User: The target is a GIY-YIG domain-containing protein from Brevibacillus: MKNCRRSISEDAIPSHKSHFVYILVCRDESLYTGYTTELARRLRAHNEGKGAKYTRGRGPVELLYWEEGEDRSWGLKREEAIKRLTRRQKEELIGGVPCE

The starting nanobody is: QLQLVESGGGLVQPGGSLRLSCEASGFTVGIFAMGWYRQAPGKQRELVAFIAFGDKTNYADSVKGRFTISRDNAKNTVYLQMNSLRPEDTAIYYCAKHQGRGILGLGGGTVYWGKGTPVTVSS

Here is the predicted structure of the unmutated complex.
Amino acid sequence: MKNCRRSISEDAIPSHKSHFVYILVCRDESLYTGYTTELARRLRAHNEGKGAKYTRGRGPVELLYWEEGEDRSWGLKREEAIKRLTRRQKEELIGGVPCE
Amino acid sequence: QLQLVESGGGLVQPGGSLRLSCEASGFTVGIFAMGWYRQAPGKQRELVAFIAFGDKTNYADSVKGRFTISRDNAKNTVYLQMNSLRPEDTAIYYCAKHQGRGILGLGGGTVYWGKGTPVTVSS
Repeated sequence: MKNCRRSISEDAIPSHKSHFVYILVCRDESLYTGYTTELARRLRAHNEGKGAKYTRGRGPVELLYWEEGEDRSWGLKREEAIKRLTRRQKEELIGGVPCE
Repeated sequence: QLQLVESGGGLVQPGGSLRLSCEASGFTVGIFAMGWYRQAPGKQRELVAFIAFGDKTNYADSVKGRFTISRDNAKNTVYLQMNSLRPEDTAIYYCAKHQGRGILGLGGGTVYWGKGTPVTVSS
């Protein structure tokens, strides 16, 4: 029996303000890419139904990946680039915790 | 299975040139920050050059103007063109994949290394 950890532990989620691009997995296993300056708050908003239109009704969501960058321009460009990736490529980017 | 295979190292005289190649398999080079590091005997491994999202590049001061990092996404390969080589460039050169979370994919993450390719600059 194997249980794969797919989500980032809550204590590993940055609480400081910066420029973050992230990937969530929704309850239906779909992936959502977003940009924010406050990652922990943004994740809570998604789970409270105040997130993006796409994630409403697909909660709970789990954070699978995030990057921190220099400024908003980087963040918007990186978000767009990640959104254009195929599912397989997003899974490459996320990487994985090996199944236990 | 993730694999990084460096090639193109060798013996070269001062002032000469070499082009290193890093062929990746098991992942897509274009979506990660990729770098070249080097380690001379008795020294710590140091970043030489990296290429990140949008083909943004950065170089160690000691190699600026002489070395150029590039990539060919169709071949899933990263290159390091090394010109005007000096004896102090002698080292084992490692290709690296950054699974990073810091600025431009550098820092805060995991670095996966190739086996290295030796470069010797000597008369």

Where do they meet?

Expert: All structures and outcomes here are unverified predictions, not measurements. With each chain numbered sequentially, the binder's CDR1 lies against target Leu85, Gln89, Glu92 and Leu93, CDR2 against Glu70, Lys77, Arg78 and Ala81, and CDR3 along the strand carrying Trp66 and Glu68. Each trial alters the parent sequence, the best binder so far.

User: What happens to binding with glutamate in place of Phe53 and histidine in place of Lys56?

Expert: It probably deteriorates. Phe53 rests against target Lys77, Arg78 and Ala81, and Lys56 pairs with target Glu70. The variant cannot be placed reliably, but may sacrifice both interactions.

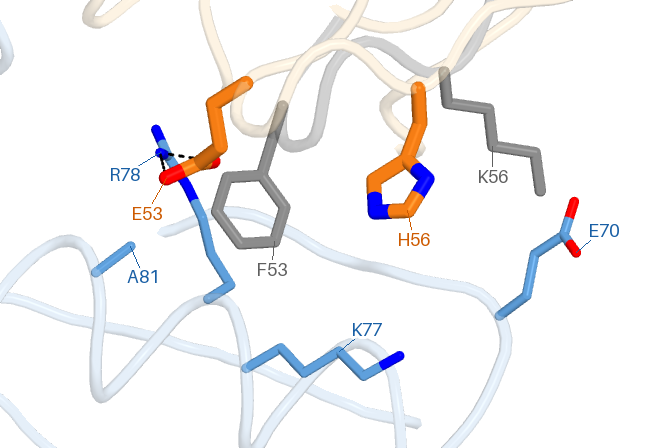
Glu53 and His56 near target Glu70, Lys77 and Arg78, with old side chains gray, new ones orange and target residues blue. Throughout, dashed lines are the polar contacts of just the one model drawn; only those that persist from model to model count as bonds in the text.

User: Should I prioritize asparagine in place of Ile103?

Expert: No; predicted binding falls. Ile103 forms a backbone hydrogen bond with target Glu68. The new arrangement is uncertain, though asparagine may suit a strand-like shape less well.

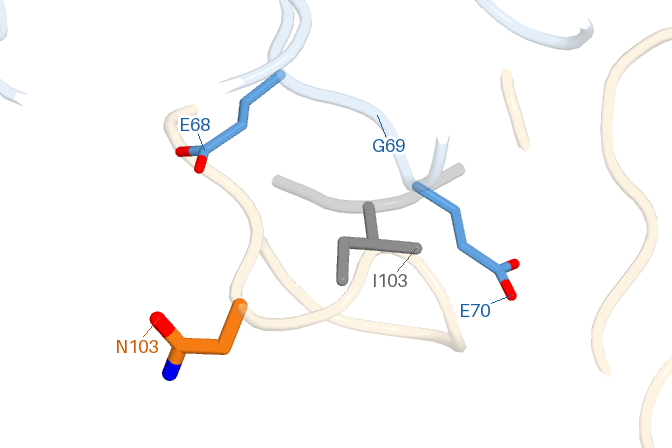
Asn103, overlaid on the parent's pose, near target Glu68, Gly69 and Glu70.

User: Should methionine in place of Ile31 and leucine in place of Gln99 go into affinity maturation?

Expert: No; they are predicted to undermine binding. Ile31 nestles among target Leu85, Gln89 and Leu93, while Gln99 hydrogen-bonds to that last residue's backbone, which leucine's side chain cannot do. The new contacts are unresolved.

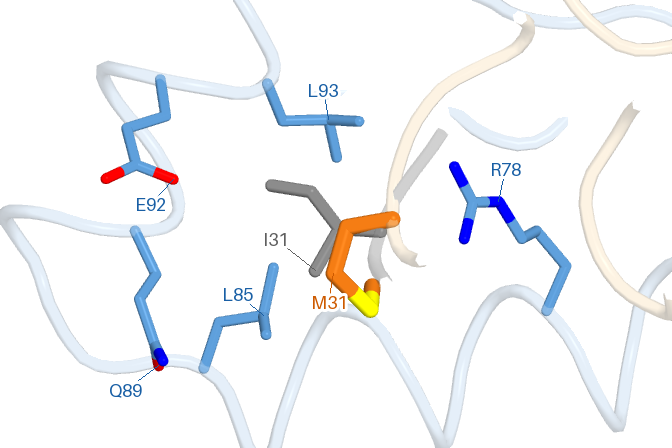
Met31 near target Leu85, Gln89 and Leu93.

User: Do tryptophan in place of Phe27 and methionine in place of Phe32 render the binder less effective?

Expert: No; it is predicted to be about equally effective, though without a trustworthy pose to explain why. Phe27 only grazes target Glu92, while Phe32 contacts Glu92 and Leu93. The parent sequence stays.

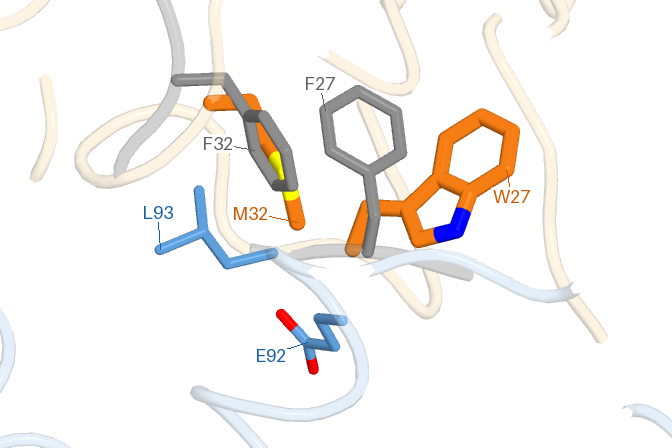
Trp27 and Met32 near target Glu92 and Leu93.

User: What happens with tyrosine in place of Phe32?

Expert: Predicted binding deteriorates. The added hydroxyl may fit poorly where the ring meets target Glu92 and Leu93, but the variant's placement is uncertain.

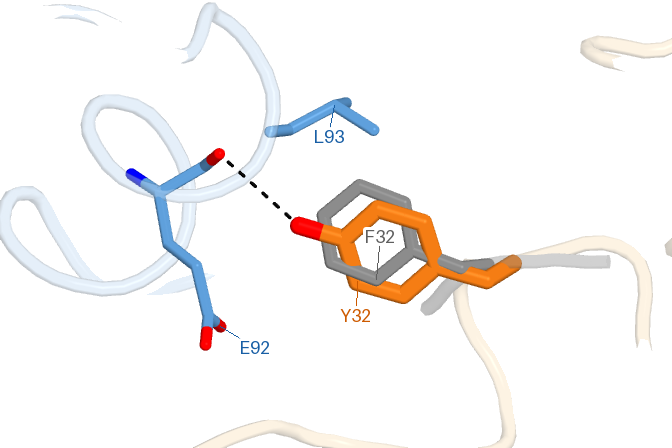
Tyr32 near target Glu92 and Leu93.

User: Should I prioritize lysine in place of Leu104?

Expert: There is no particular reason to; predicted binding hardly changes. Leu104 skims target Glu68 and Trp74. Lysine forms a salt bridge with Glu68, and binder Gly102 bonds to target Trp66, but binder Arg101 nears target Arg5, perhaps offsetting this through repulsion. The replacement is not kept.

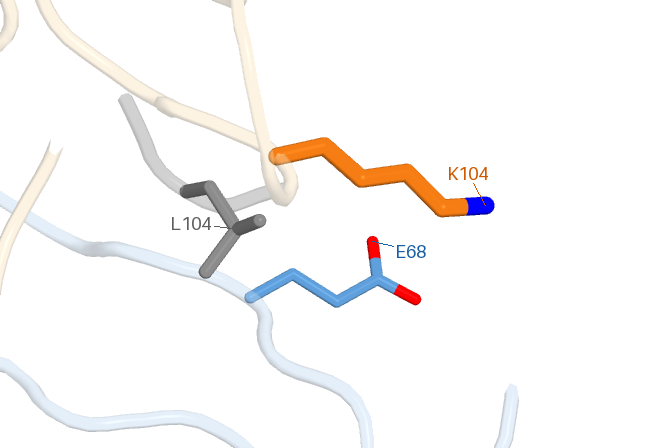
Lys104 near target Glu68, with the parent overlaid on the new pose.

User: Should arginine in place of Ile31 and glycine in place of Arg101 enter maturation?

Expert: No; they are expected to undermine binding. No dependable pose emerges, but charge beside the target's leucines and removal of the side chain touching target Trp66 could both hurt.

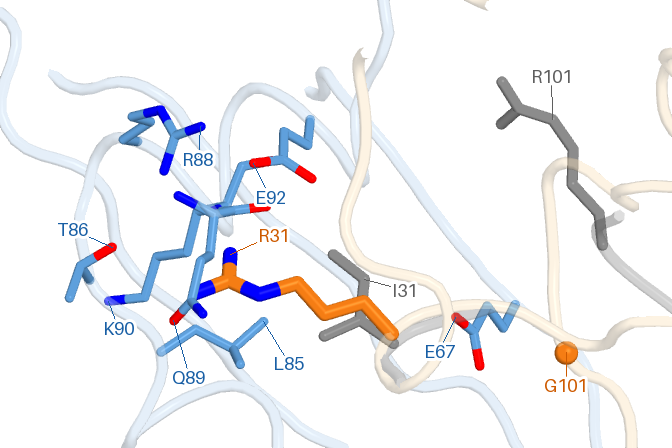
Arg31 and Gly101, overlaid on the parent's pose, with target Glu67, Leu85 and Gln89.

User: Do glutamate in place of Gly54 and leucine in place of Ile103 make it less effective?

Expert: No, more effective in the prediction, so both join the parent sequence. Gly54 has no steady contact, whereas Glu54 touches the target's oppositely charged Lys77. Position 103 trades its backbone bond to target Glu68 for packing against Gly69 and Glu70. Either replacement could be responsible.

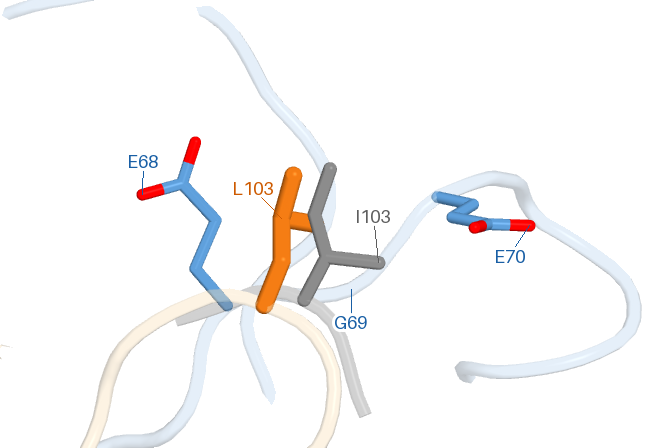
Leu103 near target Glu68, Gly69 and Glu70.

User: What happens with aspartate in place of Thr28 and glycine in place of Leu103?

Expert: Binding is predicted to deteriorate. Thr28 hydrogen-bonds to target Glu92 through backbone and side chain. Aspartate keeps the backbone bond and pairs with target Arg88, but puts like charge beside Glu92. Glycine gives up leucine's packing, and binder Gln99 loses a hydrogen bond.

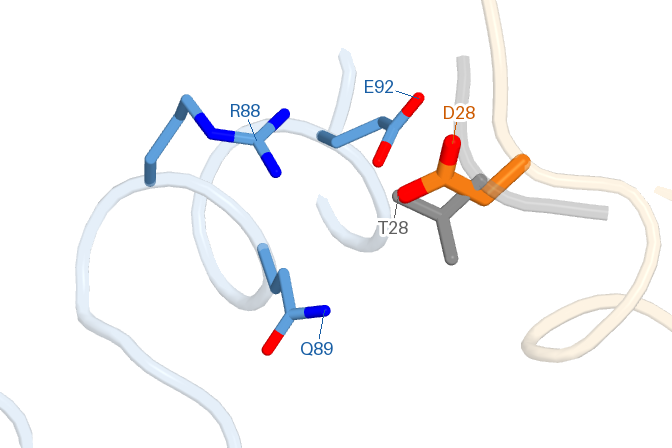
Asp28 near target Arg88, Gln89 and Glu92.

User: Should I prioritize glutamate in place of Gly30 and proline in place of Arg101?

Expert: Yes; predicted binding rises, and both carry forward. Position 30 has no steady contact either way. Proline keeps arginine's contact with target Trp66 and adds Ile8. The backbone bond to target Glu68 passes from position 101 to binder Gly102, which also bonds to Trp66. Proline may brace the loop, though this trial does not isolate it.

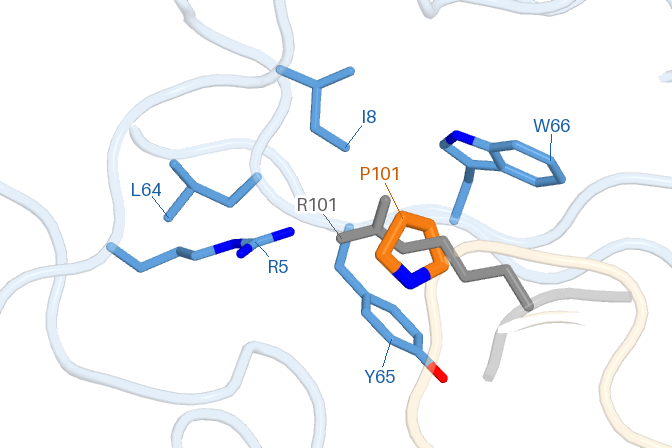
Pro101 near target Ile8, Tyr65 and Trp66.

User: Should glutamate in place of Gly100 enter maturation?

Expert: No; predicted binding suffers badly. Gly100 only brushes target Tyr65. Glutamate gains a salt bridge with target Arg6, but binder Lys56, Pro101 and Gly102 lose their links to target Glu70, Ile8 and Trp66, respectively, suggesting a displaced loop.

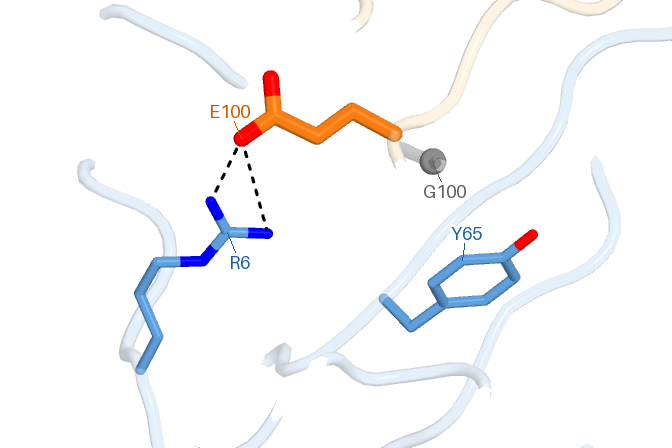
Glu100 near target Arg6 and Tyr65.

User: Do asparagine in place of Phe53 and glycine in place of Pro101 make it less effective?

Expert: Yes, far less, as modelled. Asn53 hydrogen-bonds to target Glu67 and still touches Arg78, but loses Lys77 and Ala81. Gly101 merely skims the target strand, without proline's packing.

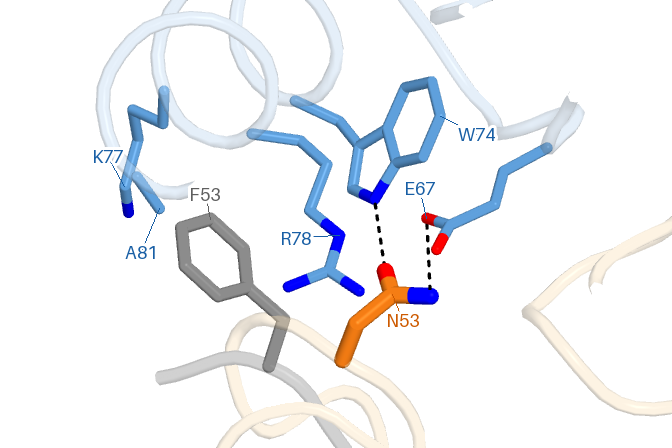
Asn53 near target Glu67, Lys77, Arg78 and Ala81.

User: What happens with histidine in place of Thr28 and arginine in place of Ile31?

Expert: Predicted binding deteriorates sharply. The new geometry is unclear, but larger side chains may disrupt the bonds to target Glu92 and the fit against Leu85 and Leu93.

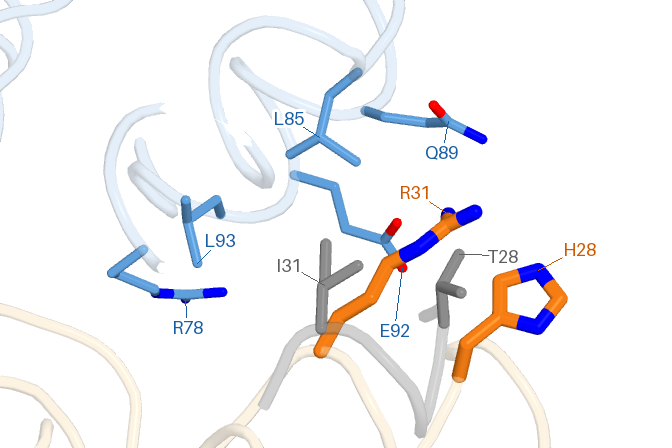
His28 and Arg31 near target Leu85, Glu92 and Leu93.

User: Should I prioritize asparagine in place of Thr28 and lysine in place of Phe32?

Expert: No; predicted binding falls steeply, leaving no reliable pose. Any attraction between lysine and target Glu92 apparently cannot replace threonine's hydroxyl and the ring covering target Leu93.

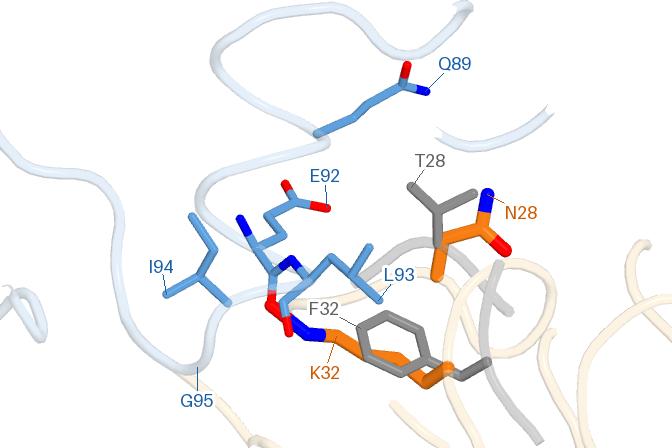
Asn28 and Lys32 near target Glu92 and Leu93.

User: Should phenylalanine in place of Ile31 enter maturation?

Expert: No; it greatly undermines predicted binding. It keeps the backbone bond to target Arg78 and contact with Leu85 and Gln89, but loses Leu93. Shape seems to matter here beyond hydrophobicity.

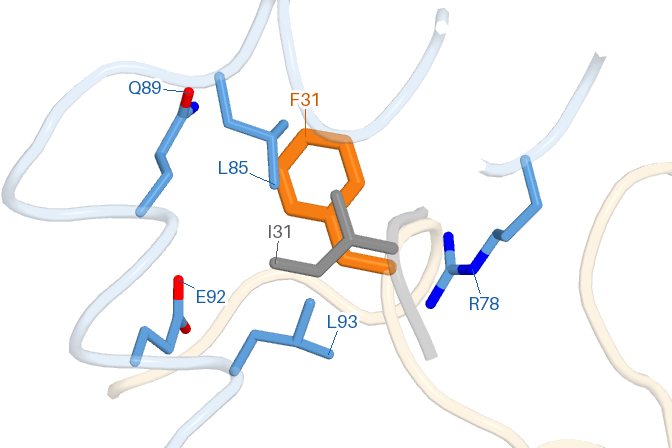
Phe31 near target Arg78, Leu85, Gln89 and Leu93.

User: Do glycine in place of Glu54 and glycine in place of Pro101 make it less effective?

Expert: Yes, far less, by prediction. Glu54 now only grazes target Lys77, and glycine makes no steady contact there. Losing proline's rigidity and its packing against target Ile8 and Trp66 seems the likelier cause.

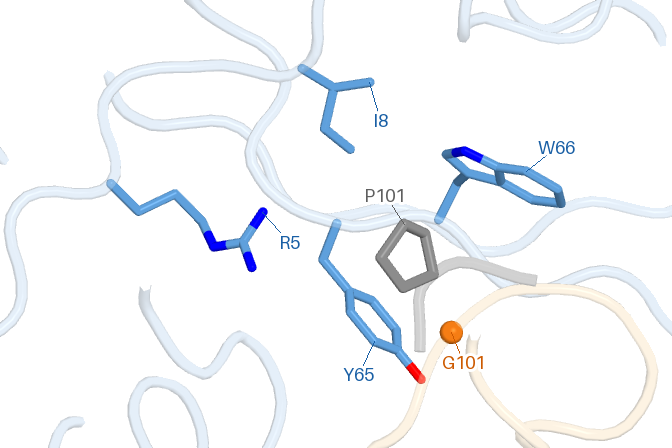
Gly101 near target Ile8, Tyr65 and Trp66.

User: What happens with valine in place of Leu104?

Expert: Predicted binding improves, and valine joins the parent sequence. Both side chains touch target Glu67. Binder Leu106 now meets target Glu70, which loses its salt bridge to binder Lys56. Valine's preference for strands may help; the contacts alone do not settle it.

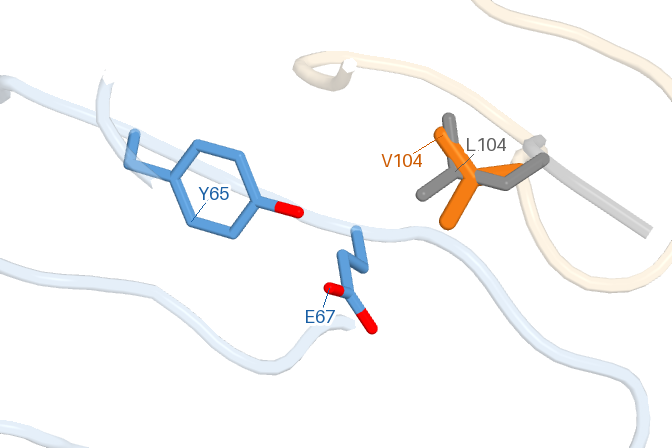
Val104 near target Tyr65 and Glu67.

User: Should I prioritize tyrosine in place of Thr28 and arginine in place of Gly102?

Expert: No; predicted binding falls heavily. The pose is uncertain, but bulk may disturb Thr28's bonds to target Glu92 and Gly102's backbone pairing with target Trp66 and Glu68.

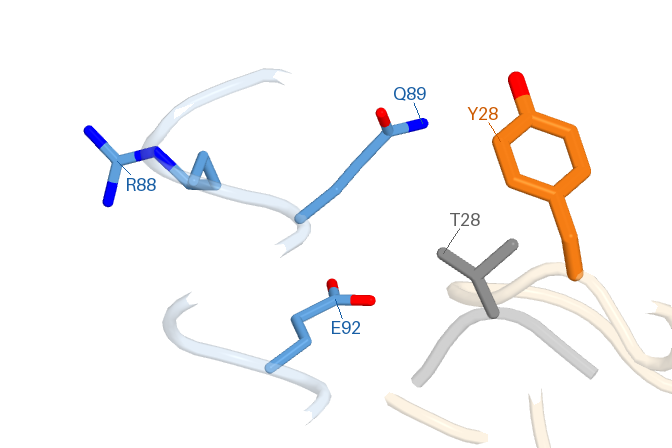
Tyr28 near target Arg88, Gln89 and Glu92.

User: Which design is best overall?

Expert: The one carrying Glu30, Glu54, Pro101, Leu103 and Val104, confidently placed and predicted to bind far better than the start: QLQLVESGGGLVQPGGSLRLSCEASGFTVEIFAMGWYRQAPGKQRELVAFIAFEDKTNYADSVKGRFTISRDNAKNTVYLQMNSLRPEDTAIYYCAKHQGPGLVGLGGGTVYWGKGTPVTVSS

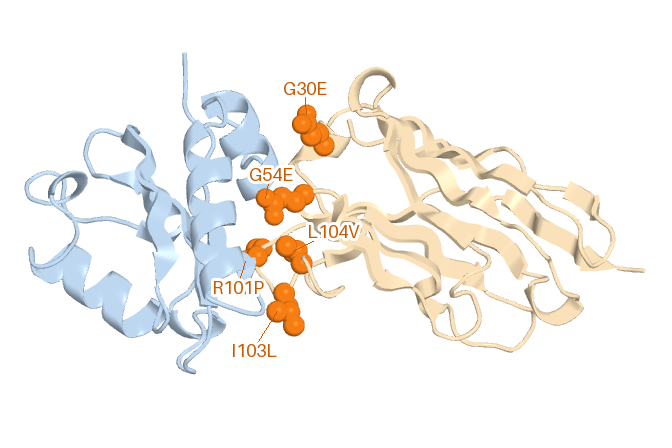
The final complex, with target pale blue, binder pale orange and replaced side chains as orange spheres.

User: What does this target want from a binder?

Expert: In CDR1, the predictions favor a small hydrogen-bonding Thr28 against target Glu92, branched Ile31 against target Leu85 and Leu93, and nonpolar Phe32 beside them. In CDR2, they favor aromatic Phe53 across target Lys77, Arg78 and Ala81.

In CDR3, they favor Gln99 bonding to the target backbone, compact Gly100, rigid Pro101 against target Ile8 and Trp66, and Gly102 pairing with the strand, followed by aliphatic Leu103, Val104 and Leu106.

They disfavor phenylalanine at binder position 31, tyrosine at 32, glutamate at 100 and asparagine at 103. Paired replacements also caution against changing Thr28, and against arginine at 31 or glycine at 101. Preserving packing and backbone bonds appears more useful than adding salt bridges.